# Lab notes: a nanobody against a haloarchaeal nucleotidyl transferase domain

The target is a polymerase nucleotidyl transferase domain-containing protein from unclassified Halobacteriales, and the sequence here may be one domain of it. Proteins of this family transfer nucleotides onto other molecules.

Target sequence: MNDRVIRRACEAIDDIAARHALAIERIVVFGSYTREDDDETSDLDVVVVSPDWADETDRYARPIPLLLKWPREELPVPDIVPLTPEEFERRSNEEHDIVRTAVRTGLTVEP

The site has three parts. A helix supplies R7, C10, E11, D14, D15, A18, R19 and H20. The loop after it, A21 to I24, leads into a strand carrying E25 and I27. Two further loops add P51, D52 and D55, then V109, E110 and P111. The surface is largely acidic, with a small greasy patch around A18, A21, A23 and I24.

The binder is a nanobody, a single antibody domain that binds mainly through three loops, CDR1 to CDR3. Its residues are counted straight along the chain.

Starting binder: QVQLVESGGGSAQPGGSLRLSCAVSGSISSKALLGWFRQAPGKQRELVARIAAAGDGTNYADSVKGRFTISRDNGWNTVYLQSNSLKPEDSAVYYCNVAIRRSVFGRAENYWGQGTQVTVSS

Folding the sequences together gives this model.
């Protein structure tokens, strides 16, 4: 379990988001970083939920501010799933959706 | 223990301008977000503009981009919304907001002003 890395990654998301006036509703860390015995080669998988992305339908544009400022020398670069609250609610309730799996098996960090 | 007092609301003609001010008292963190929301009758409160307490970050609703400008003074004492090219659909009660996030991953605390009415003639 990489609790220190997870905490620091969530703090980095919060810090970068605040500097860009991006409201963060929820962060869910999932995948190999949440497993006890699989942490050396792992991608950091993170669902990030923001109401401010309702006007940004290009999902590839959503995480750019976070990725440009990411502290790469200190933390693994995250794979971000950038959702609006409405998308998060819908996908969290869809059978076989990775977001539902992330919510059920991941670590939720409220902002 | 953050208190917010809006001023500058009133009536305007289409195409006119109003400058809203929000006096902020109390302690806020450098991670705080300061902003303006609005609520028209029968509608939910919606974001108009937000500015970071530190740095230069801003965020605007699409409906006001290019027409409204949010700003603040150096000490977080006052948040401004310069509202230009006003339209009848901008008529609403405008609320100042401060959202403060705790570093211990608690929920954001939201503080709201009393609201100030903006009315744009149709």
């Amino acid at each position: 379990m990489n609790d220190r890395v997870i905490r620091r990654a969530c703090e980095a998301i919060d810090d970068i988001a605040a500097r860009h006036a991006l409201a963060i509703e929820r962060i869910v860390v999932f995948g190999s970083y949440t497993r006890e015995d699989d942490d050396e080669t792992s991608d950091l998988d993170v669902v990030v939920v923001s109401p401010d992305w309702a006007d940004e339908t290009d999902r590839y544009a959503r995480p750019i501010p976070l990725l440009l400022k990411w502290p790469r020398e200190e933390l693994p670069v995250p794979d971000i799933v950038p959702l609006t609250p409405e998308e998060f609610e819908r996908r969290s309730n869809e059978e076989h959706d990775i977001v539902r799996t992330a919510v059920r098996t991941g670590l939720t960090v409220e902002p | 223990q953050v208190q917010l007092v809006e001023s500058g609301g009133g009536s305007a003609q289409p195409g006119g301008s109003l400058r809203l001010s929000c006096a902020v008292s109390g302690s806020i963190s450098s991670k705080a977000l300061l902003g303006w929301f609005r609520q028209a009758p029968g509608k939910q409160r919606e974001l108009v503009a937000r500015i970071a307490a530190a740095g230069d970050g801003t965020n605007y609703a699409d409906s006001v981009k290019g027409r409204f400008t949010i700003s603040r003074d150096n000490g977080w004492n006052t948040v401004y919304l310069q509202s230009n090219s006003l339209k009848p659909e901008d008529s609403a009660v405008y609320y100042c907001n401060v959202a403060i996030r705790r570093s211990v991953f608690g929920r954001a605390e939201n503080y709201w002003g009393q609201g100030t009415q903006v009315t744009v003639s149709s």

In the starting model, binder residues K31, R50, R101 and R107 form salt bridges with the target's D15, D52, D14 and E110. Binder L33 and A52 cover the greasy loop, and F105 lies against R7, C10 and V109. G57 makes a backbone hydrogen bond with R19, and N59 hydrogen-bonds to D52. Binder D62 sits uncomfortably near D55, another negative charge.

All structures and all changes in binding here are computed, not measured. Each variant is compared with the current lead, which is replaced only when a variant outranks it.

## Step 1: R101M

The R101M variant is predicted to leave this binder less able to bind the target, so the starting design stays the current lead. R101, in CDR3, forms a salt bridge with the target's D14. With M101 the model finds no placement it trusts, so no new contacts can be read. Methionine is similarly long but uncharged, and the likely cost is the lost attraction to D14.

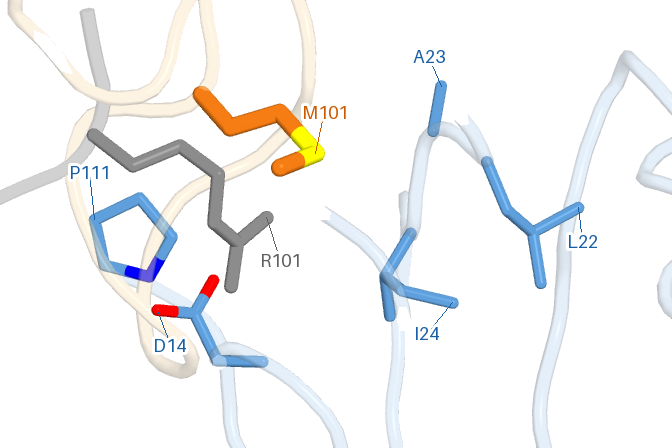
Close-up of R101M, with the old side chain in gray, the new one in orange and target residues D14, L22, A23, I24 and P111 in blue. These views use one predicted model apiece and draw its polar contacts as dashes; the description keeps to bonds found in a majority of the models.

## Step 2: I51T

All told, the I51T variant is predicted to bind the target no differently, and the current lead is unchanged. I51, in CDR2, only grazes the target's A21, and so does T51. A residue with so little contact probably has little to lose when it becomes smaller and more polar.

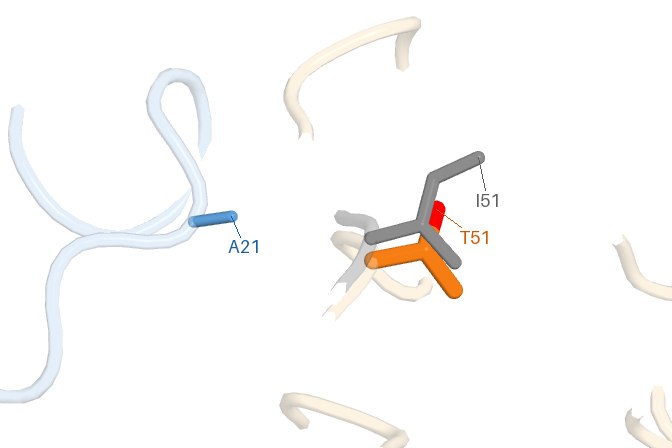
Close-up of I51T beside target residue A21.

## Step 3: F105D

In this binder, F105D is predicted to reduce binding, and the current lead stays. F105, in CDR3, rests on the target's R7, C10 and V109. The D105 model is too uncertain to show what replaces those contacts. Aspartate is small and charged, so it probably cannot restore the greasy contact that phenylalanine makes with C10 and V109.

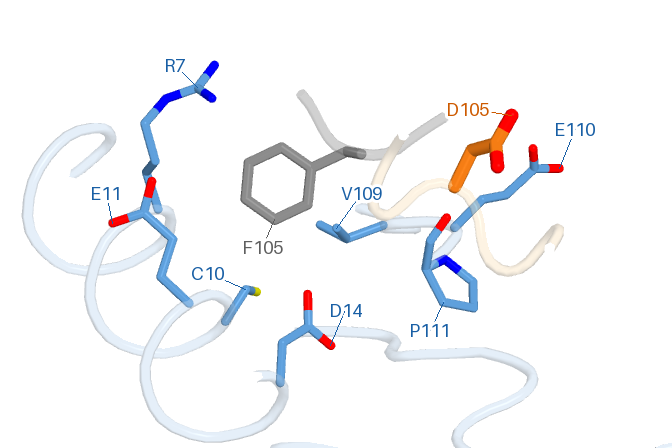
Close-up of F105D, laid onto the earlier design's pose, with target residues R7, C10, E11, D14, V109, E110 and P111.

## Step 4: G57N, R101S and F105M

Modeling suggests that, upon G57N, R101S and F105M together, the binder loses affinity for the target; the current lead stands. The three mutations remove G57 from its backbone bond with the target's R19, R101 from its salt bridge with D14, and F105 from its place against R7, C10 and V109. No reliable pose emerges. Serine's lack of charge opposite D14 may contribute, but the shares of the three cannot be separated.

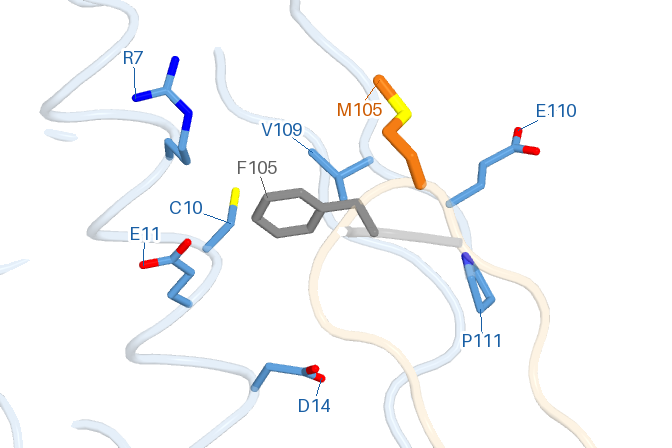
Close-up of F105M, with target residues R7, C10, E11, D14, V109, E110 and P111.

## Step 5: R50Y, A52F and F105N

The variant with R50Y, A52F and F105N is predicted to leave this binder less able to bind the target, and the current lead is kept. In CDR2, R50 pairs with the target's D52 and touches A21, while A52 sits against R19 and A21. In CDR3, F105 covers R7, C10 and V109. The modelled complex is not dependable enough to show new contacts. Losing the positive charge facing D52 is one plausible cost, though the mutations came as a set.

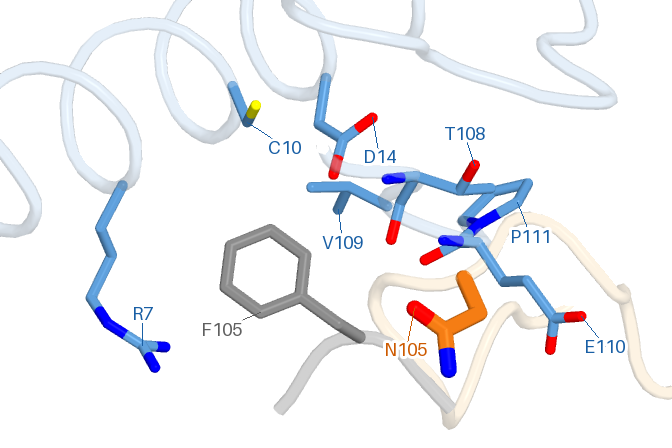
Close-up of F105N, laid onto the earlier design's pose, with target residues R7, C10, D14, T108, V109, E110 and P111.

## Step 6: G57Q

All told, the G57Q variant is predicted to bind the target more weakly, and the current lead remains. G57, in CDR2, meets the target's R19 backbone to backbone. Once glutamine is there, the model no longer commits to a binding pose. Glycine has no side chain, so the likely problem is the bulk of a long one at this close contact.

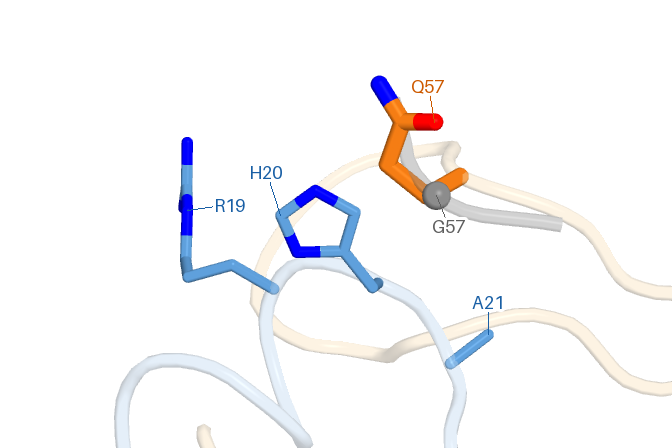
Close-up of G57Q, with target residues R19, H20 and A21.

## Step 7: L33Y, N59L and R101S

In this binder, L33Y, N59L and R101S together are predicted to reduce binding, leaving the current lead in place. L33, in CDR1, covers the target's A18, A21 and A23; N59, in CDR2, hydrogen-bonds to D52; R101 pairs with D14. The new contacts cannot be assigned with confidence. Two of the three mutations remove polar or charged partners of acidic residues, which may matter, but no single one can be blamed.

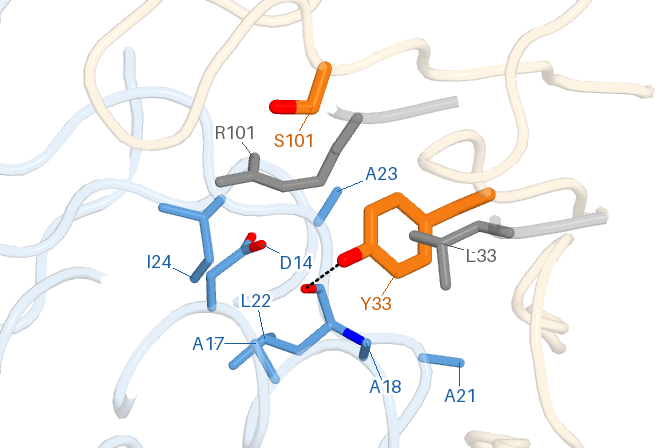
Close-up of L33Y and R101S, with target residues D14, A17, A18, A21, L22, A23 and I24.

## Step 8: R101L

Modeling suggests that, upon R101L, the binder loses affinity for the target, so the current lead holds. This CDR3 position again gives up its salt bridge with the target's D14, and again the predicted pose is unreliable. Leucine is greasy and uncharged, so it probably offers D14 nothing in return. R101M, the other uncharged single swap here, fares the same way.

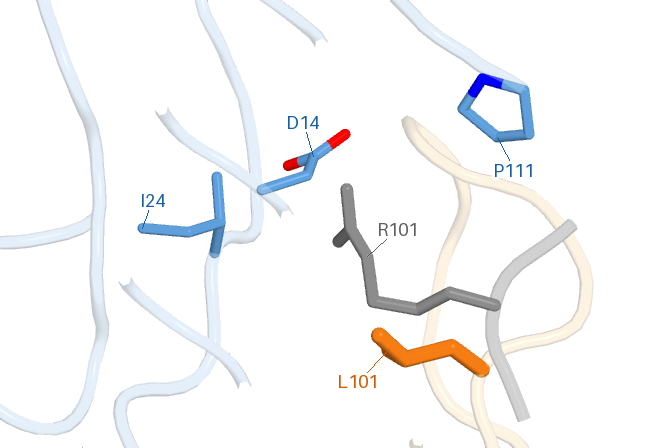
Close-up of R101L, with target residues D14, I24 and P111.

## Step 9: F105L, G106H and A108V

The variant with F105L, G106H and A108V is predicted to leave this binder just as able to bind the target, and the current lead does not change. All three sit in CDR3. F105 loses its contacts with the target's R7, C10 and V109, and L105 makes no lasting ones. G106 had brushed E110 and P111, but H106 holds neither. A108 had brushed P111, and V108 now lightly meets I24. These contacts do not explain why binding holds level.

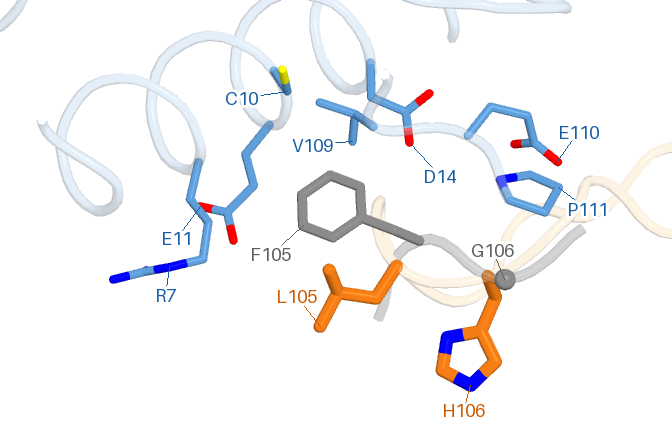
Close-up of F105L and G106H, with target residues R7, C10, E11, D14, V109, E110 and P111.

## Step 10: G57E

All told, the G57E variant is predicted to bind the target more weakly, and the current lead stays. Glycine's backbone bond with the target's R19 is replaced by an arrangement the model cannot pin down. Glutamate's negative charge could in principle attract R19, yet it does not rescue the design. As with G57Q, the length of the side chain is the likelier trouble.

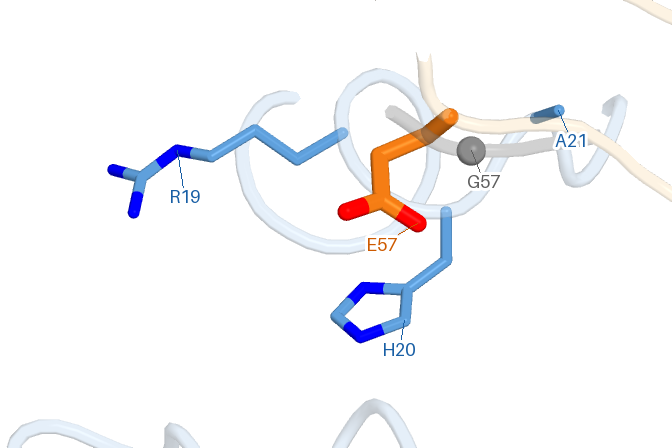
Close-up of G57E, with target residues R19, H20 and A21.

## Step 11: I51Q, G57D and F105I

In this binder, I51Q, G57D and F105I together are predicted not to alter binding, and the current lead is retained. Q51 loses the faint touch on the target's A21. D57 gives up the backbone bond but lies against R19, where its opposite charge may help. I105 keeps only V109 of the old F105 contacts. Elsewhere, binder K31 and N59 lose their bonds to D15 and D52, while F37 and L47 settle on P51 and D52. Gains and losses may roughly cancel.

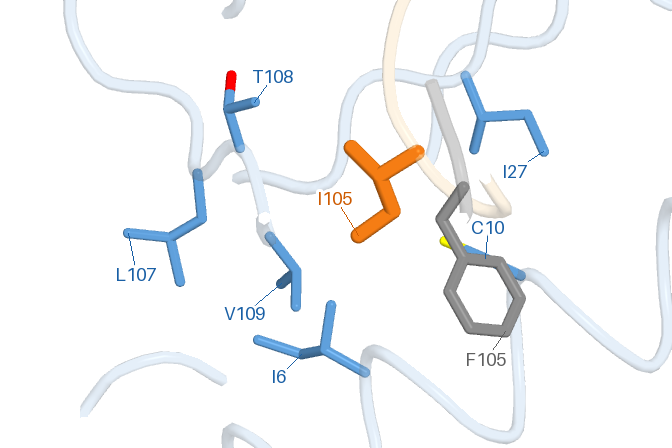
Close-up of F105I, with the old binder laid onto the new pose and target residues I6, C10, I27, L107, T108 and V109.

## Step 12: L33W

Modeling suggests that, upon L33W, the binder loses affinity for the target; the current lead is unchanged. L33, in CDR1, sits on the target's A18, A21 and A23. For W33 the model gives no pose worth reading. Tryptophan is also greasy but much larger, so it probably does not fit where leucine does.

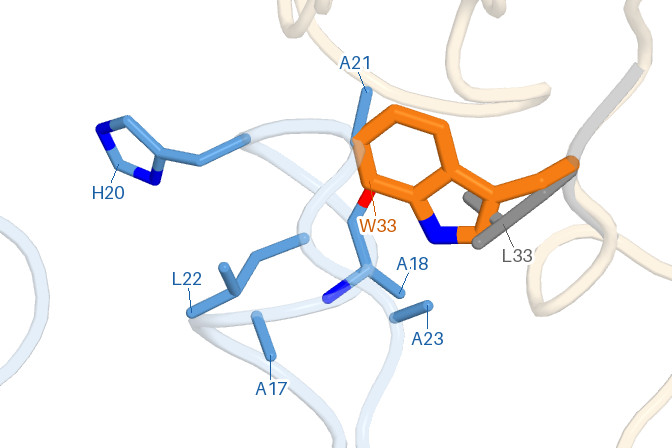
Close-up of L33W, laid onto the earlier design's pose, with target residues A17, A18, H20, A21, L22 and A23.

## Step 13: A99F

The A99F variant is predicted to leave this binder far better able to bind the target, and it becomes the current lead. A99, in CDR3, has no steady contact with the target. F99 reaches the greasy loop and lies against A23 and I24, so the gain probably comes from burying a large aromatic ring there. The N59 side chain also gains a hydrogen bond to the backbone of the target's A21, and binder D62 is no longer crowded against D55.

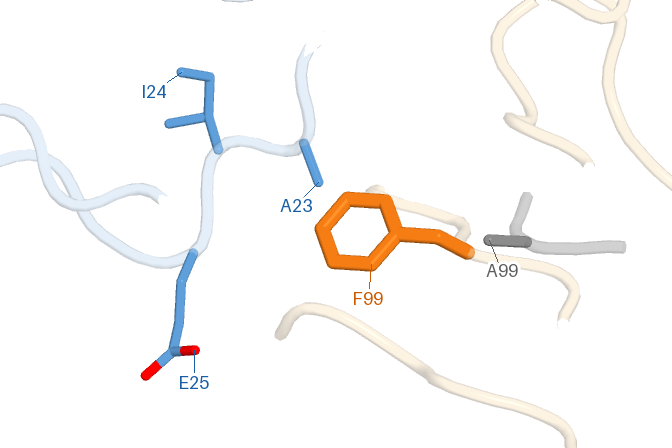
Close-up of A99F, with target residues A23, I24 and E25.

## Step 14: R101K

All told, the R101K variant is predicted to bind the target more strongly, and it becomes the current lead, with F99 kept. K101 preserves the salt bridge with the target's D14, and its side chain adds a hydrogen bond to the backbone of I24. Keeping the positive charge while gaining that bond is the likely benefit. One contact runs the other way: binder E46 now sits near D55, a like charge.

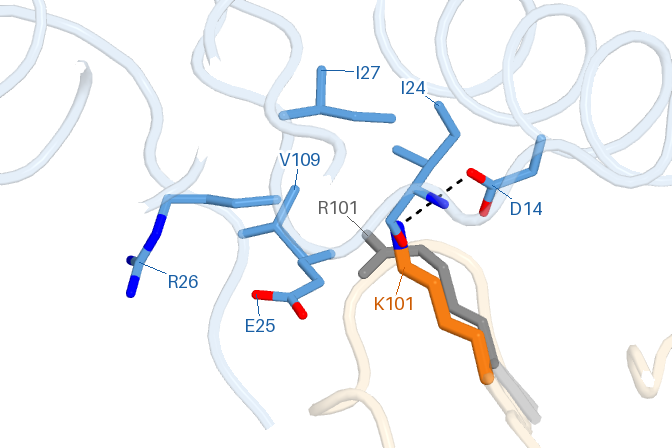
Close-up of R101K, with target residues D14, I24, E25, R26, I27 and V109.

## Step 15: A53L, N59H and S103D

In this binder, A53L, N59H and S103D together are predicted to boost binding, and the triple variant becomes the current lead. L53, in CDR2, makes no steady contact, just like A53. N59 had bonded to the backbone of the target's A21; the H59 side chain instead bonds to the backbone of D52 and lies against that residue. In CDR3, D103 loses the slight touch S103 had on D14. Histidine's new polar contact may help, but the mutations are not tested apart. Binder E46 also moves clear of D55, while D62 returns near it and forms a backbone hydrogen bond.

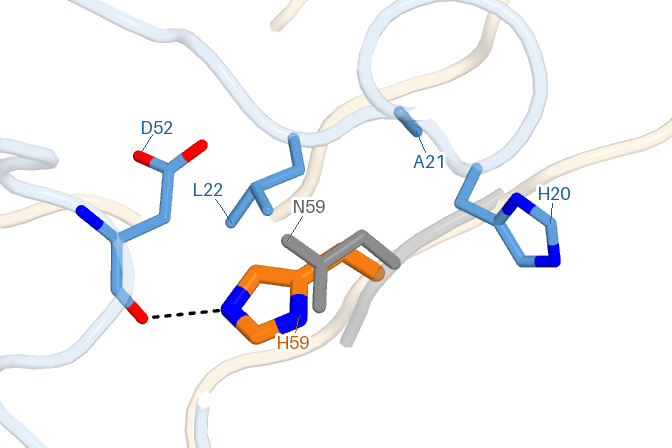
Close-up of N59H, with target residues H20, A21, L22 and D52.

## Step 16: G57L

Modeling suggests that, upon G57L, the binder loses a great deal of affinity for the target, so the current lead stays. L57 touches the target's R19 and H20, but the backbone bond between G57 and R19 is gone. More surface contact does not make up for it. A bulky, greasy side chain probably suits this polar spot poorly.

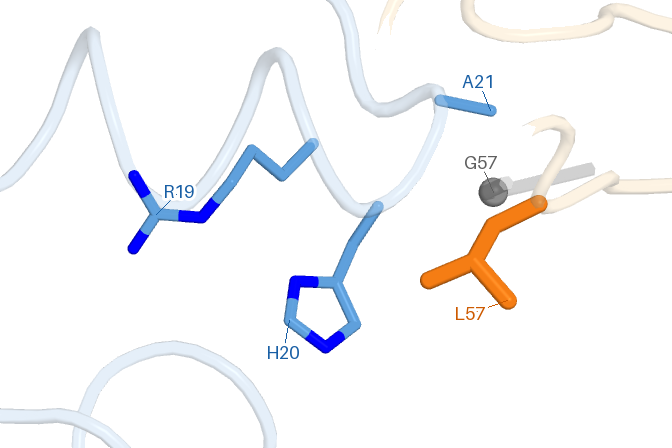
Close-up of G57L, with target residues R19, H20 and A21.

## Step 17: L33M, R50I and G57I

The variant with L33M, R50I and G57I is predicted to leave this binder far less able to bind the target, and the current lead is kept. L33 now covers the target's A18, A21, L22 and A23; R50 pairs with D52 and touches A21 and A23; G57 holds R19 through its backbone. The mutant's pose is too doubtful to compare. Isoleucine cannot replace arginine's charge opposite D52, a probable part of the loss, but the three effects remain tangled.

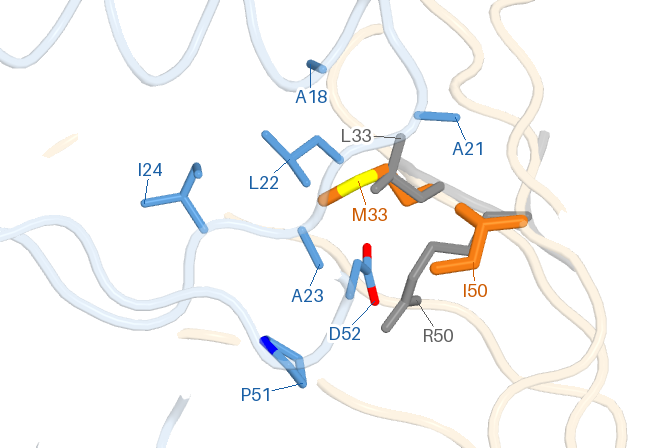
Close-up of L33M and R50I, laid onto the earlier design's pose, with target residues A18, A21, L22, A23, I24, P51 and D52.

## Step 18: R50L

All told, the R50L variant is predicted to bind the target far more weakly, and the current lead stands. This CDR2 mutation acts alone, removing the salt bridge with the target's D52. No convincing pose replaces it. Leucine could still offer greasy contact to A21 and A23, so the missing positive charge is the likeliest reason.

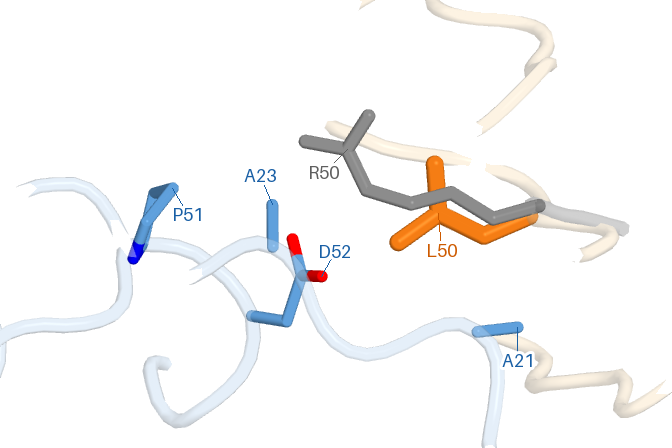
Close-up of R50L, laid onto the earlier design's pose, with target residues A21, A23, P51 and D52.

## The best design

The best design is the one from step 15, carrying A53L, N59H, A99F, R101K and S103D. It is predicted to bind far more strongly than the starting binder, though whether it binds in reality is unknown.

Final binder: QVQLVESGGGSAQPGGSLRLSCAVSGSISSKALLGWFRQAPGKQRELVARIALAGDGTHYADSVKGRFTISRDNGWNTVYLQSNSLKPEDSAVYYCNVFIKRDVFGRAENYWGQGTQVTVSS

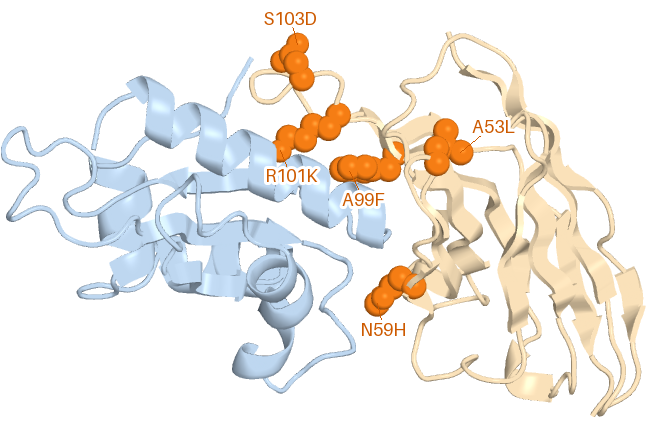
The whole final complex, with the target in pale blue, the binder in pale orange and the side chains that differ from the start as orange spheres.

## What this target wants from a binder

The predictions favor positive charge facing the acidic residues. Position 101 wants a lysine, or failing that an arginine, opposite the target's D14; methionine and leucine each do worse. Position 50 wants its arginine opposite D52, since leucine alone costs a great deal.

They also favor well-sized greasy groups on the A18 to I24 patch. Phenylalanine at 99 brings the largest single gain. Leucine at 33 is best kept: tryptophan alone is worse, and tyrosine and methionine appear only in losing sets.

Position 57 favors glycine, which meets R19 through its backbone. Glutamine, glutamate and leucine each weaken the prediction; aspartate holds level, but only alongside other mutations. Position 105 should not become aspartate. Phenylalanine serves well there, and leucine and isoleucine pass within sets that hold level, so its exact shape may matter less.

Histidine at 59 looks promising beside D52, though its own share is untested. Position 51 tolerates threonine and offers little to gain. Above all, the predictions warn against trading a charge that pairs with an acidic residue for a greasy side chain, and against adding bulk where the backbone makes the contact.